# Substitutions in a minibinder for an ABC transporter ATP-binding protein

The target, an ABC transporter ATP-binding protein from Bacillota (possibly one domain of it): MTLEVHNLYTGYDGKDVVQDVSLNIPIGRITMLIGPNGCGKSTLLKAMAGILPARKGEILLNGESLRDKKRSDVAKQLALLPQSPLVPEGITVRELVQYGRYPYHKAMRSLTSKDHELVQWAMEKTGVETLADAYVQQLSGGQRQRVWIAMALAQKTEILLLDEPTTYLDIAHQLEILELLKMLNAKEHTTIVLVIHELNQAAKFADHIFGLKQGRLLCSGSARQVICEEQLLQLYDIHAEIVHKDVYGYPICMDYTLRRNSELQDL

The 74-residue starting minibinder: MDLGVKILTRMLQQQAKRKNADLDVDKIVDLLKEDREKMFDFFQTVNVLKTDKNGNIKKEKMDELEELAKEIKQ

The binder's first and third helices lay across the site. On the target, Tyr99, Tyr102, Trp148 and Met151 offered nonpolar surface, bordered by a loop from Pro85 to Ile91 and the charged Arg71 and Glu95. All structures and outcomes here were computed, with scoring at the interface, and none was measured. Each variant was compared with the template, the best design up to that point.

1. The first variant combined D2E, V46L and N47Q. Binder Asp2 had hydrogen-bonded to target Tyr102, Val46 had no steady contact, and Asn47 lay against target Pro85 and Leu86, bonding to the latter's backbone. The variant ranked better and became the template. Glu2 added packing on Tyr102, Gln47 reached target Pro82, and Leu46 grazed Leu86. Longer side chains probably covered more surface while preserving the hydrogen bonds, though no single substitution can be credited.

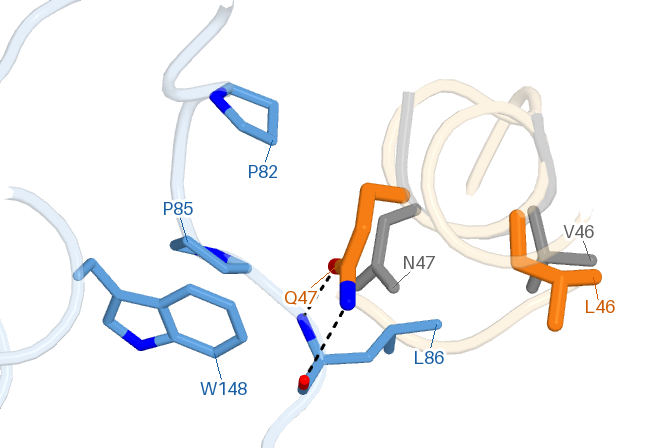
N47Q and V46L near target Pro82, Pro85 and Leu86, with old side chains in gray, new ones in orange and target residues in blue. Each close-up shows one of several predicted models, with close polar atoms joined by dashes; the text goes by what most predictions agree on, which may be fewer bonds.

2. Next came R18Q, D35Y and Q47L. Binder Arg18 had formed a salt bridge with target Glu89, Asp35 had no stable partner, and Gln47 bonded to the target's Leu86 backbone. The result was a far poorer predicted binder. Gln18 and Tyr35 made no lasting contact, while Leu47 reached target Trp148 but could not form the hydrogen bond. The extra nonpolar contact apparently did not repay two lost polar links.

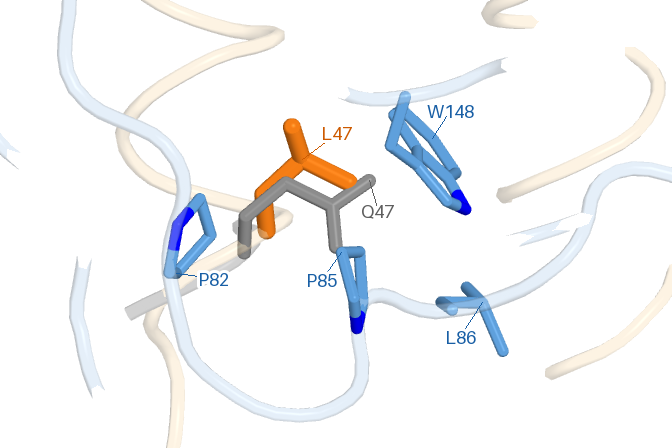
Q47L beside target Pro82, Pro85, Leu86 and Trp148.

3. E2Q and L8K changed binder Glu2, which bonded to target Tyr102, and Leu8, which brushed target Tyr99. This variant was far inferior by the score. It could not be placed confidently, so its contacts are unknown. Lysine may have disturbed a nonpolar face of the first helix, or position 2 may need its charge.

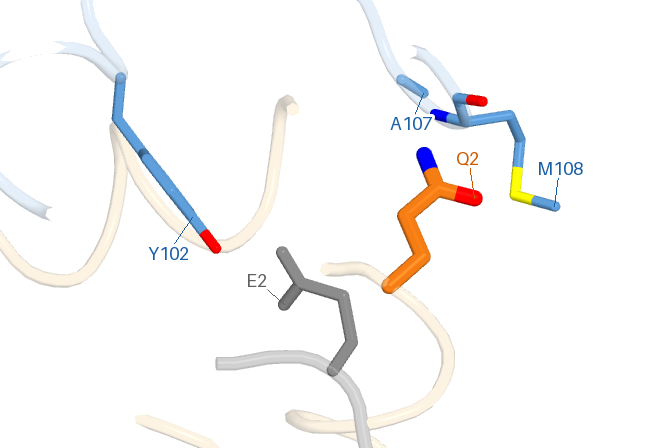
E2Q laid onto the template's pose, near target Tyr102, Ala107 and Met108.

4. I7T, E37K and F40Q were tried together. Binder Ile7 had rested on target Pro88, Ile91 and Tyr99, Glu37 bonded to target Ser72, and Phe40 nestled among target Ala75, Tyr99, Tyr102, Pro103 and Gln155. The variant ranked much worse, with no reliable pose. Making two central hydrophobic residues polar is a plausible cause, although the charge reversal may have contributed.

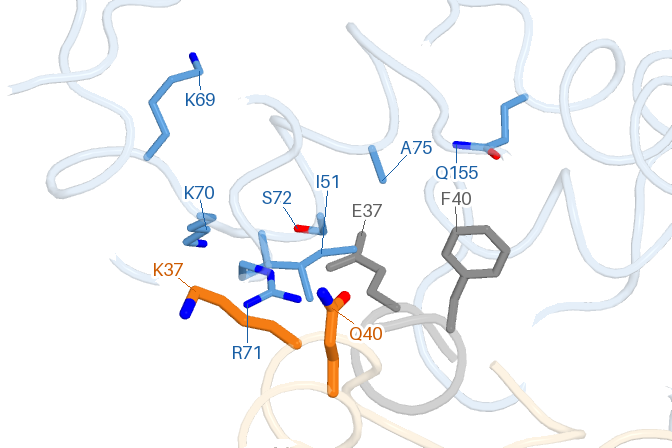
F40Q and E37K laid onto the template's pose, near target Arg71, Ser72, Ala75 and Gln155.

5. L3S, Q14H and Q15L all fell in the first helix. Binder Leu3 had leaned on target Glu95, Gln14 bonded to the backbone of target Val87 and Glu89, and Gln15 skimmed target Leu86. By the score, the variant was greatly inferior. Ser3 still met Glu95 and Leu15 packed on Leu86, but His14 made no steady contact. Histidine may lack the reach and geometry that let glutamine hold this loop.

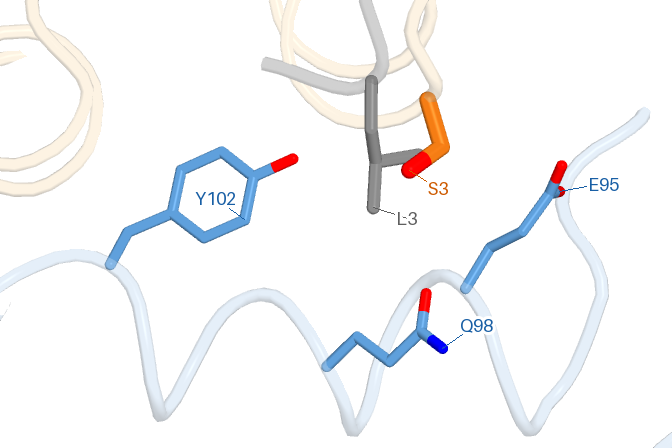
L3S with target Glu95, Gln98 and Tyr102.

6. Another variant carried L3K, I7N and Q15I. Binder Leu3 had touched target Glu95, Ile7 sat on target Pro88, Ile91 and Tyr99, and Gln15 only just reached target Leu86. It was a much poorer predicted binder. Lys3 formed a salt bridge with Glu95, Asn7 hydrogen-bonded to it, and Ile15 met Leu86. However, position 7 lost its nonpolar packing and binder Glu2 left target Tyr102, losses that probably outweighed the new bonds.

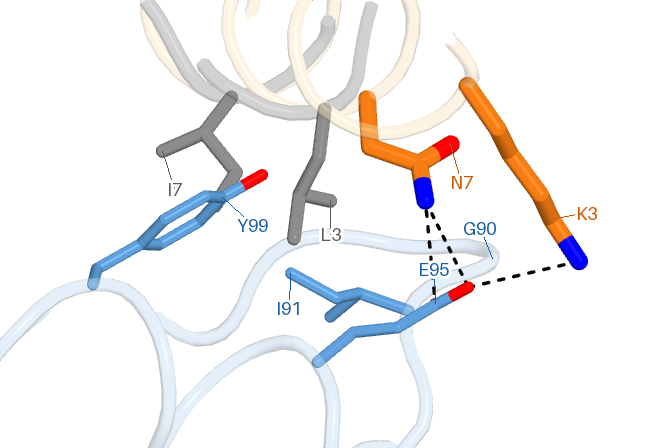
I7N and L3K near target Ile91, Glu95 and Tyr99, with the old binder laid onto the new pose.

7. L3H, I7W and T45D replaced binder Leu3, beside target Glu95, Ile7, on the patch around target Ile91, and Thr45, which bonded to target Arg71. The combination ranked far worse. His3 moved to target Tyr99, Trp7 extended to target Leu96, Trp148 and Met151, and Asp45 paired with Arg71. The pose shifted, and binder Glu2 lost its hold on target Tyr102. Tryptophan may have been too bulky to fit without displacing the binder.

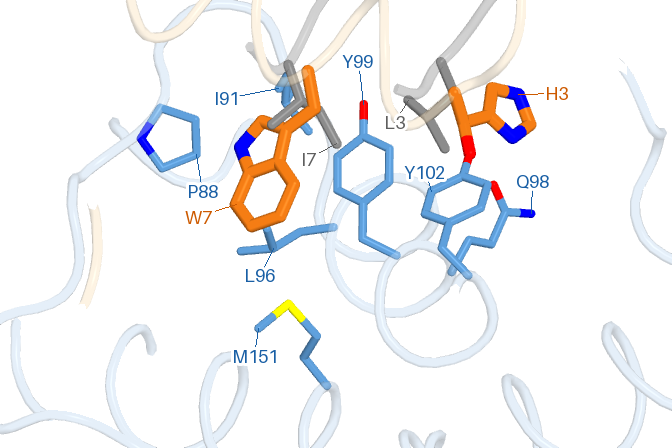
I7W and L3H among target Pro88, Ile91, Leu96, Tyr99 and Met151.

8. R10N was paired with E37Q. Binder Arg10 had bonded to the backbone of target Glu89 and Gly90, while Glu37 bonded to target Ser72 and touched Pro103. Superior by the score, this variant became the template. Asn10 kept only the Glu89 bond. Gln37 gave up its Ser72 bond but bonded to the backbone of target Pro103 and His105 and packed against Lys106. Unlike glutamate, glutamine can donate a side-chain hydrogen bond to a carbonyl, which may explain the gain, though neither substitution was tested alone.

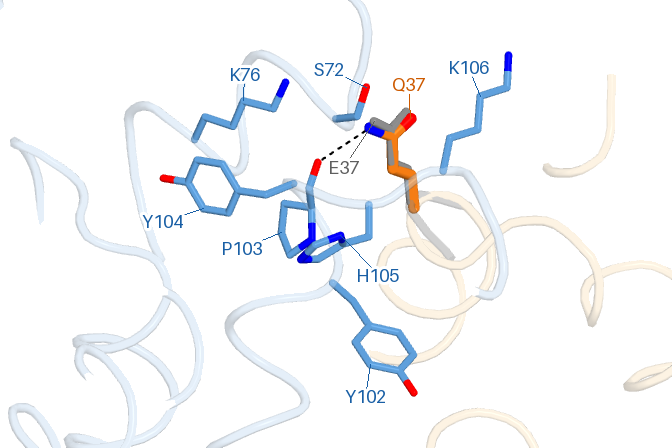
E37Q near target Ser72, Pro103, His105 and Lys106.

9. R36K and V48A followed. Binder Arg36 had lain along target Tyr102, His105 and Met108 and bonded to the backbone of Lys106 and Arg109, while Val48 touched target Lys46 and Ile51. The ranking was essentially unchanged, and the template stayed. Lys36 kept Tyr102, His105 and the Arg109 bond, and Ala48 kept both neighbours, adding a backbone bond to Lys46. Retaining most contacts probably sufficed.

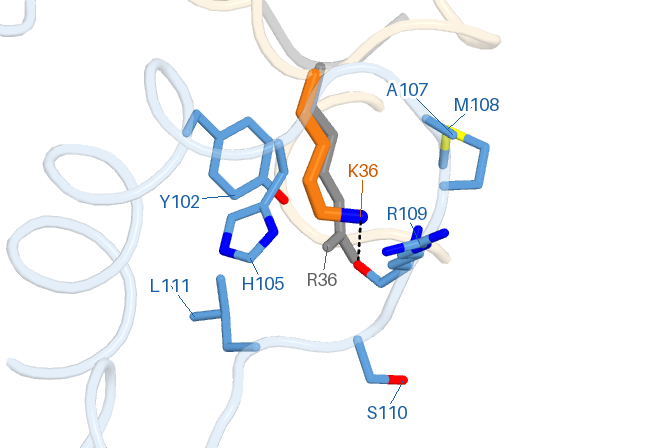
R36K beside target Tyr102, His105, Met108 and Arg109.

10. Q47N restored the starting residue, alongside L49E. Binder Gln47 had contacted target Pro82, Pro85 and Leu86, whereas Leu49 had no consistent partner. This was a poorer predicted binder. Asn47 kept the same partners and hydrogen bond, and Glu49 settled against target Ile51. The contacts do not explain the drop, although a charge beside a hydrophobic residue could be costly.

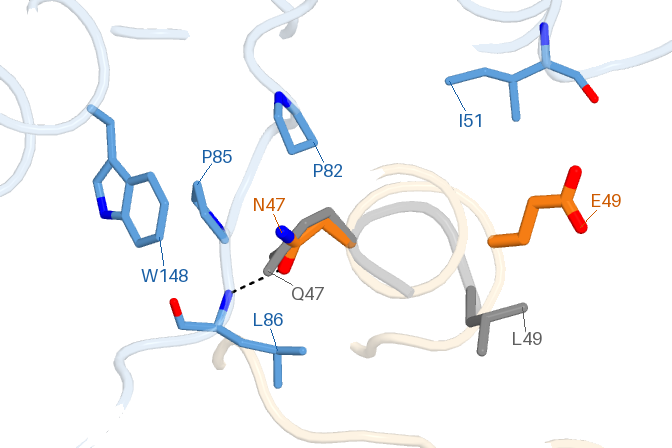
Q47N and L49E with target Ile51, Pro82, Pro85 and Leu86.

11. D41Q, V48A and T51V altered binder Asp41, salt-bridged to target Arg71, Val48, against target Lys46 and Ile51, and Thr51, which had no steady contact. The variant scored about level with the template and was not kept. Gln41 still packed on Arg71, Ala48 stayed by Ile51, and Val51 grazed target Ser84 and Leu86. The salt bridge seemed dispensable.

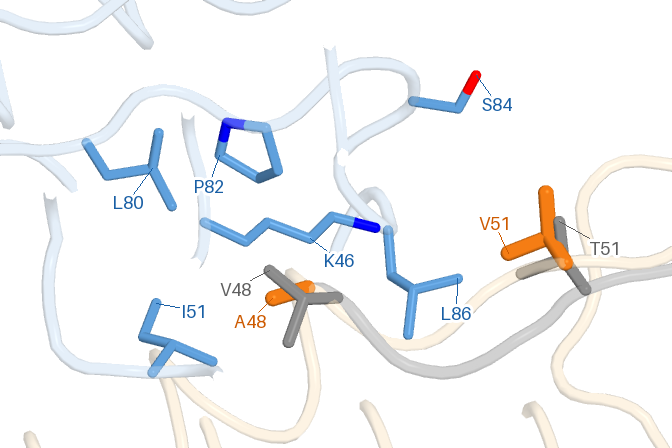
V48A and T51V near target Lys46, Ile51, Ser84 and Leu86.

12. M11W, Q14T and M39F came as a set. Binder Met11 had packed on target Leu86, Gln14 gripped the target's backbone at Val87 and Glu89, and Met39 touched target Met108 while its backbone bonded to Tyr99. The variant ranked far worse, and no trustworthy pose emerged. Rigid rings may not fit where flexible methionines did, and threonine may be too short to reach the loop.

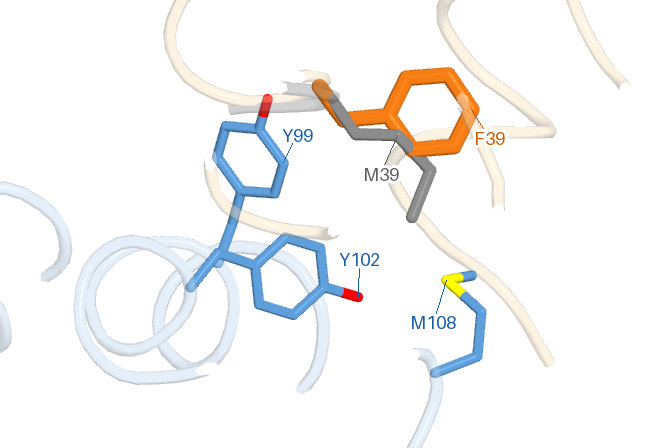
M39F laid onto the template's pose, near target Tyr99, Tyr102 and Met108.

13. L3K returned with D35Q. Binder Leu3 had packed on target Glu95, and Asp35 on target Lys106. The score put this variant far below the template. Gln35 stayed on Lys106 and Lys3 formed a salt bridge with Glu95, but binder Lys6 lost its own bridge to that residue, and Gln14 lost its bond to target Val87. The two lysines may have competed, though losing the acid near Lys106 could also matter.

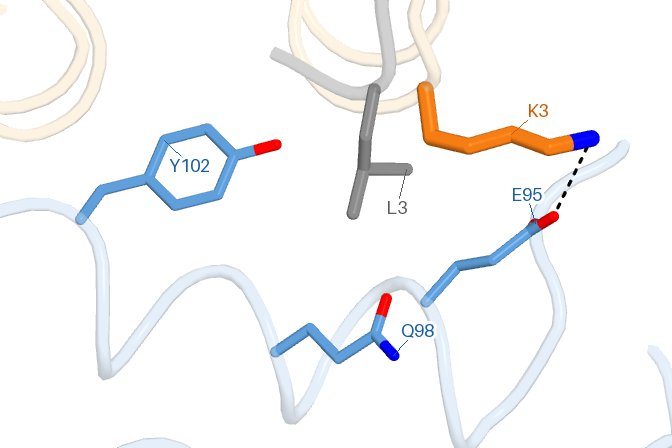
L3K beside target Glu95, Gln98 and Tyr102.

14. R36K, D41Q and T51V were then combined. Binder Arg36 had engaged the target from Tyr102 to Arg109, Asp41 paired with target Arg71, and Thr51 had no regular partner. The variant was neither a better nor a poorer predicted binder, so the template stood. Lys36 retained its Arg109 bond, Gln41 touched Arg71 without a salt bridge, and Val51 made no steady contact. These positions again appeared tolerant.

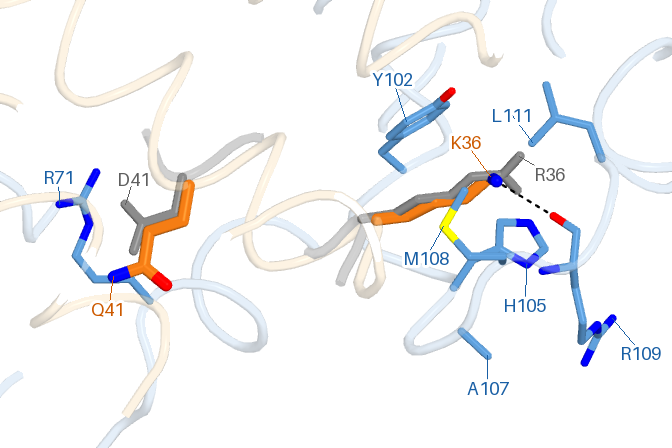
R36K and D41Q near target Arg71, Tyr102, His105 and Arg109.

15. K17R and E71K joined R36K. Binder Lys17 and Glu71 had no steady contacts, while Arg36 lay on target Tyr102, His105 and Met108. The variant ranked about the same and was set aside. Arg17 gained a salt bridge with target Glu89, Lys36 traded Met108 packing and the Lys106 bond for a backbone bond to target Ala107, and Lys71 found no partner. Binder Arg18 already paired with Glu89, so a second bridge perhaps added little.

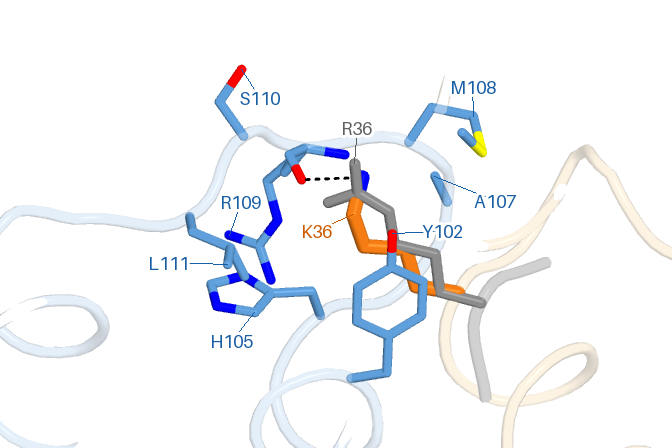
R36K with target Tyr102, His105, Ala107 and Arg109.

The best design was variant 8, carrying D2E, R10N, E37Q, V46L and N47Q. It ranked better than the start and had a confidently predicted interface.

Its sequence: MELGVKILTNMLQQQAKRKNADLDVDKIVDLLKEDRQKMFDFFQTLQVLKTDKNGNIKKEKMDELEELAKEIKQ

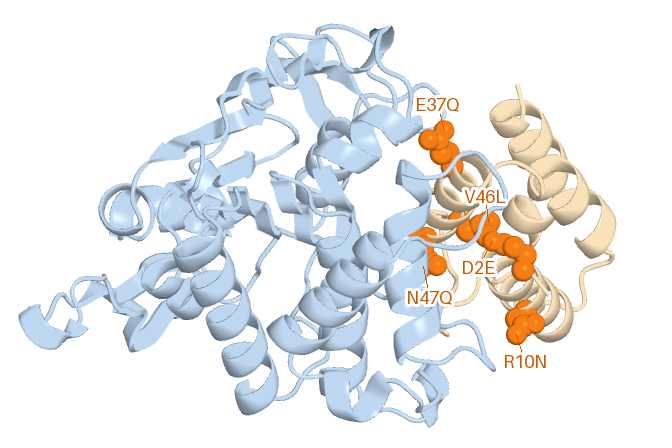
The final complex, with the target in pale blue, the binder in pale orange and side chains that differ from the start as orange spheres.

For this target, the predictions favor a hydrophobic center, with binder Ile7, Phe40 and Phe43 around target Tyr99 and Met11 on target Leu86. Around it they favor amides that bond to the target's backbone: Gln14 and Gln47 along the Leu86 to Glu89 loop, and Gln37 at Pro103. The best design also held target Tyr102 with Glu2, Glu95 with Leu3 and Lys6, and Glu89 with Arg18. Binder positions 36, 41, 48 and 51 tolerated modest changes.

The predictions argue against polar residues at binder positions 7 and 40, tryptophan at 7 or 11, and replacing Leu3 or Gln14. Extra salt bridges brought no evident benefit. Because every variant changed several residues, these preferences remain inferences from combinations.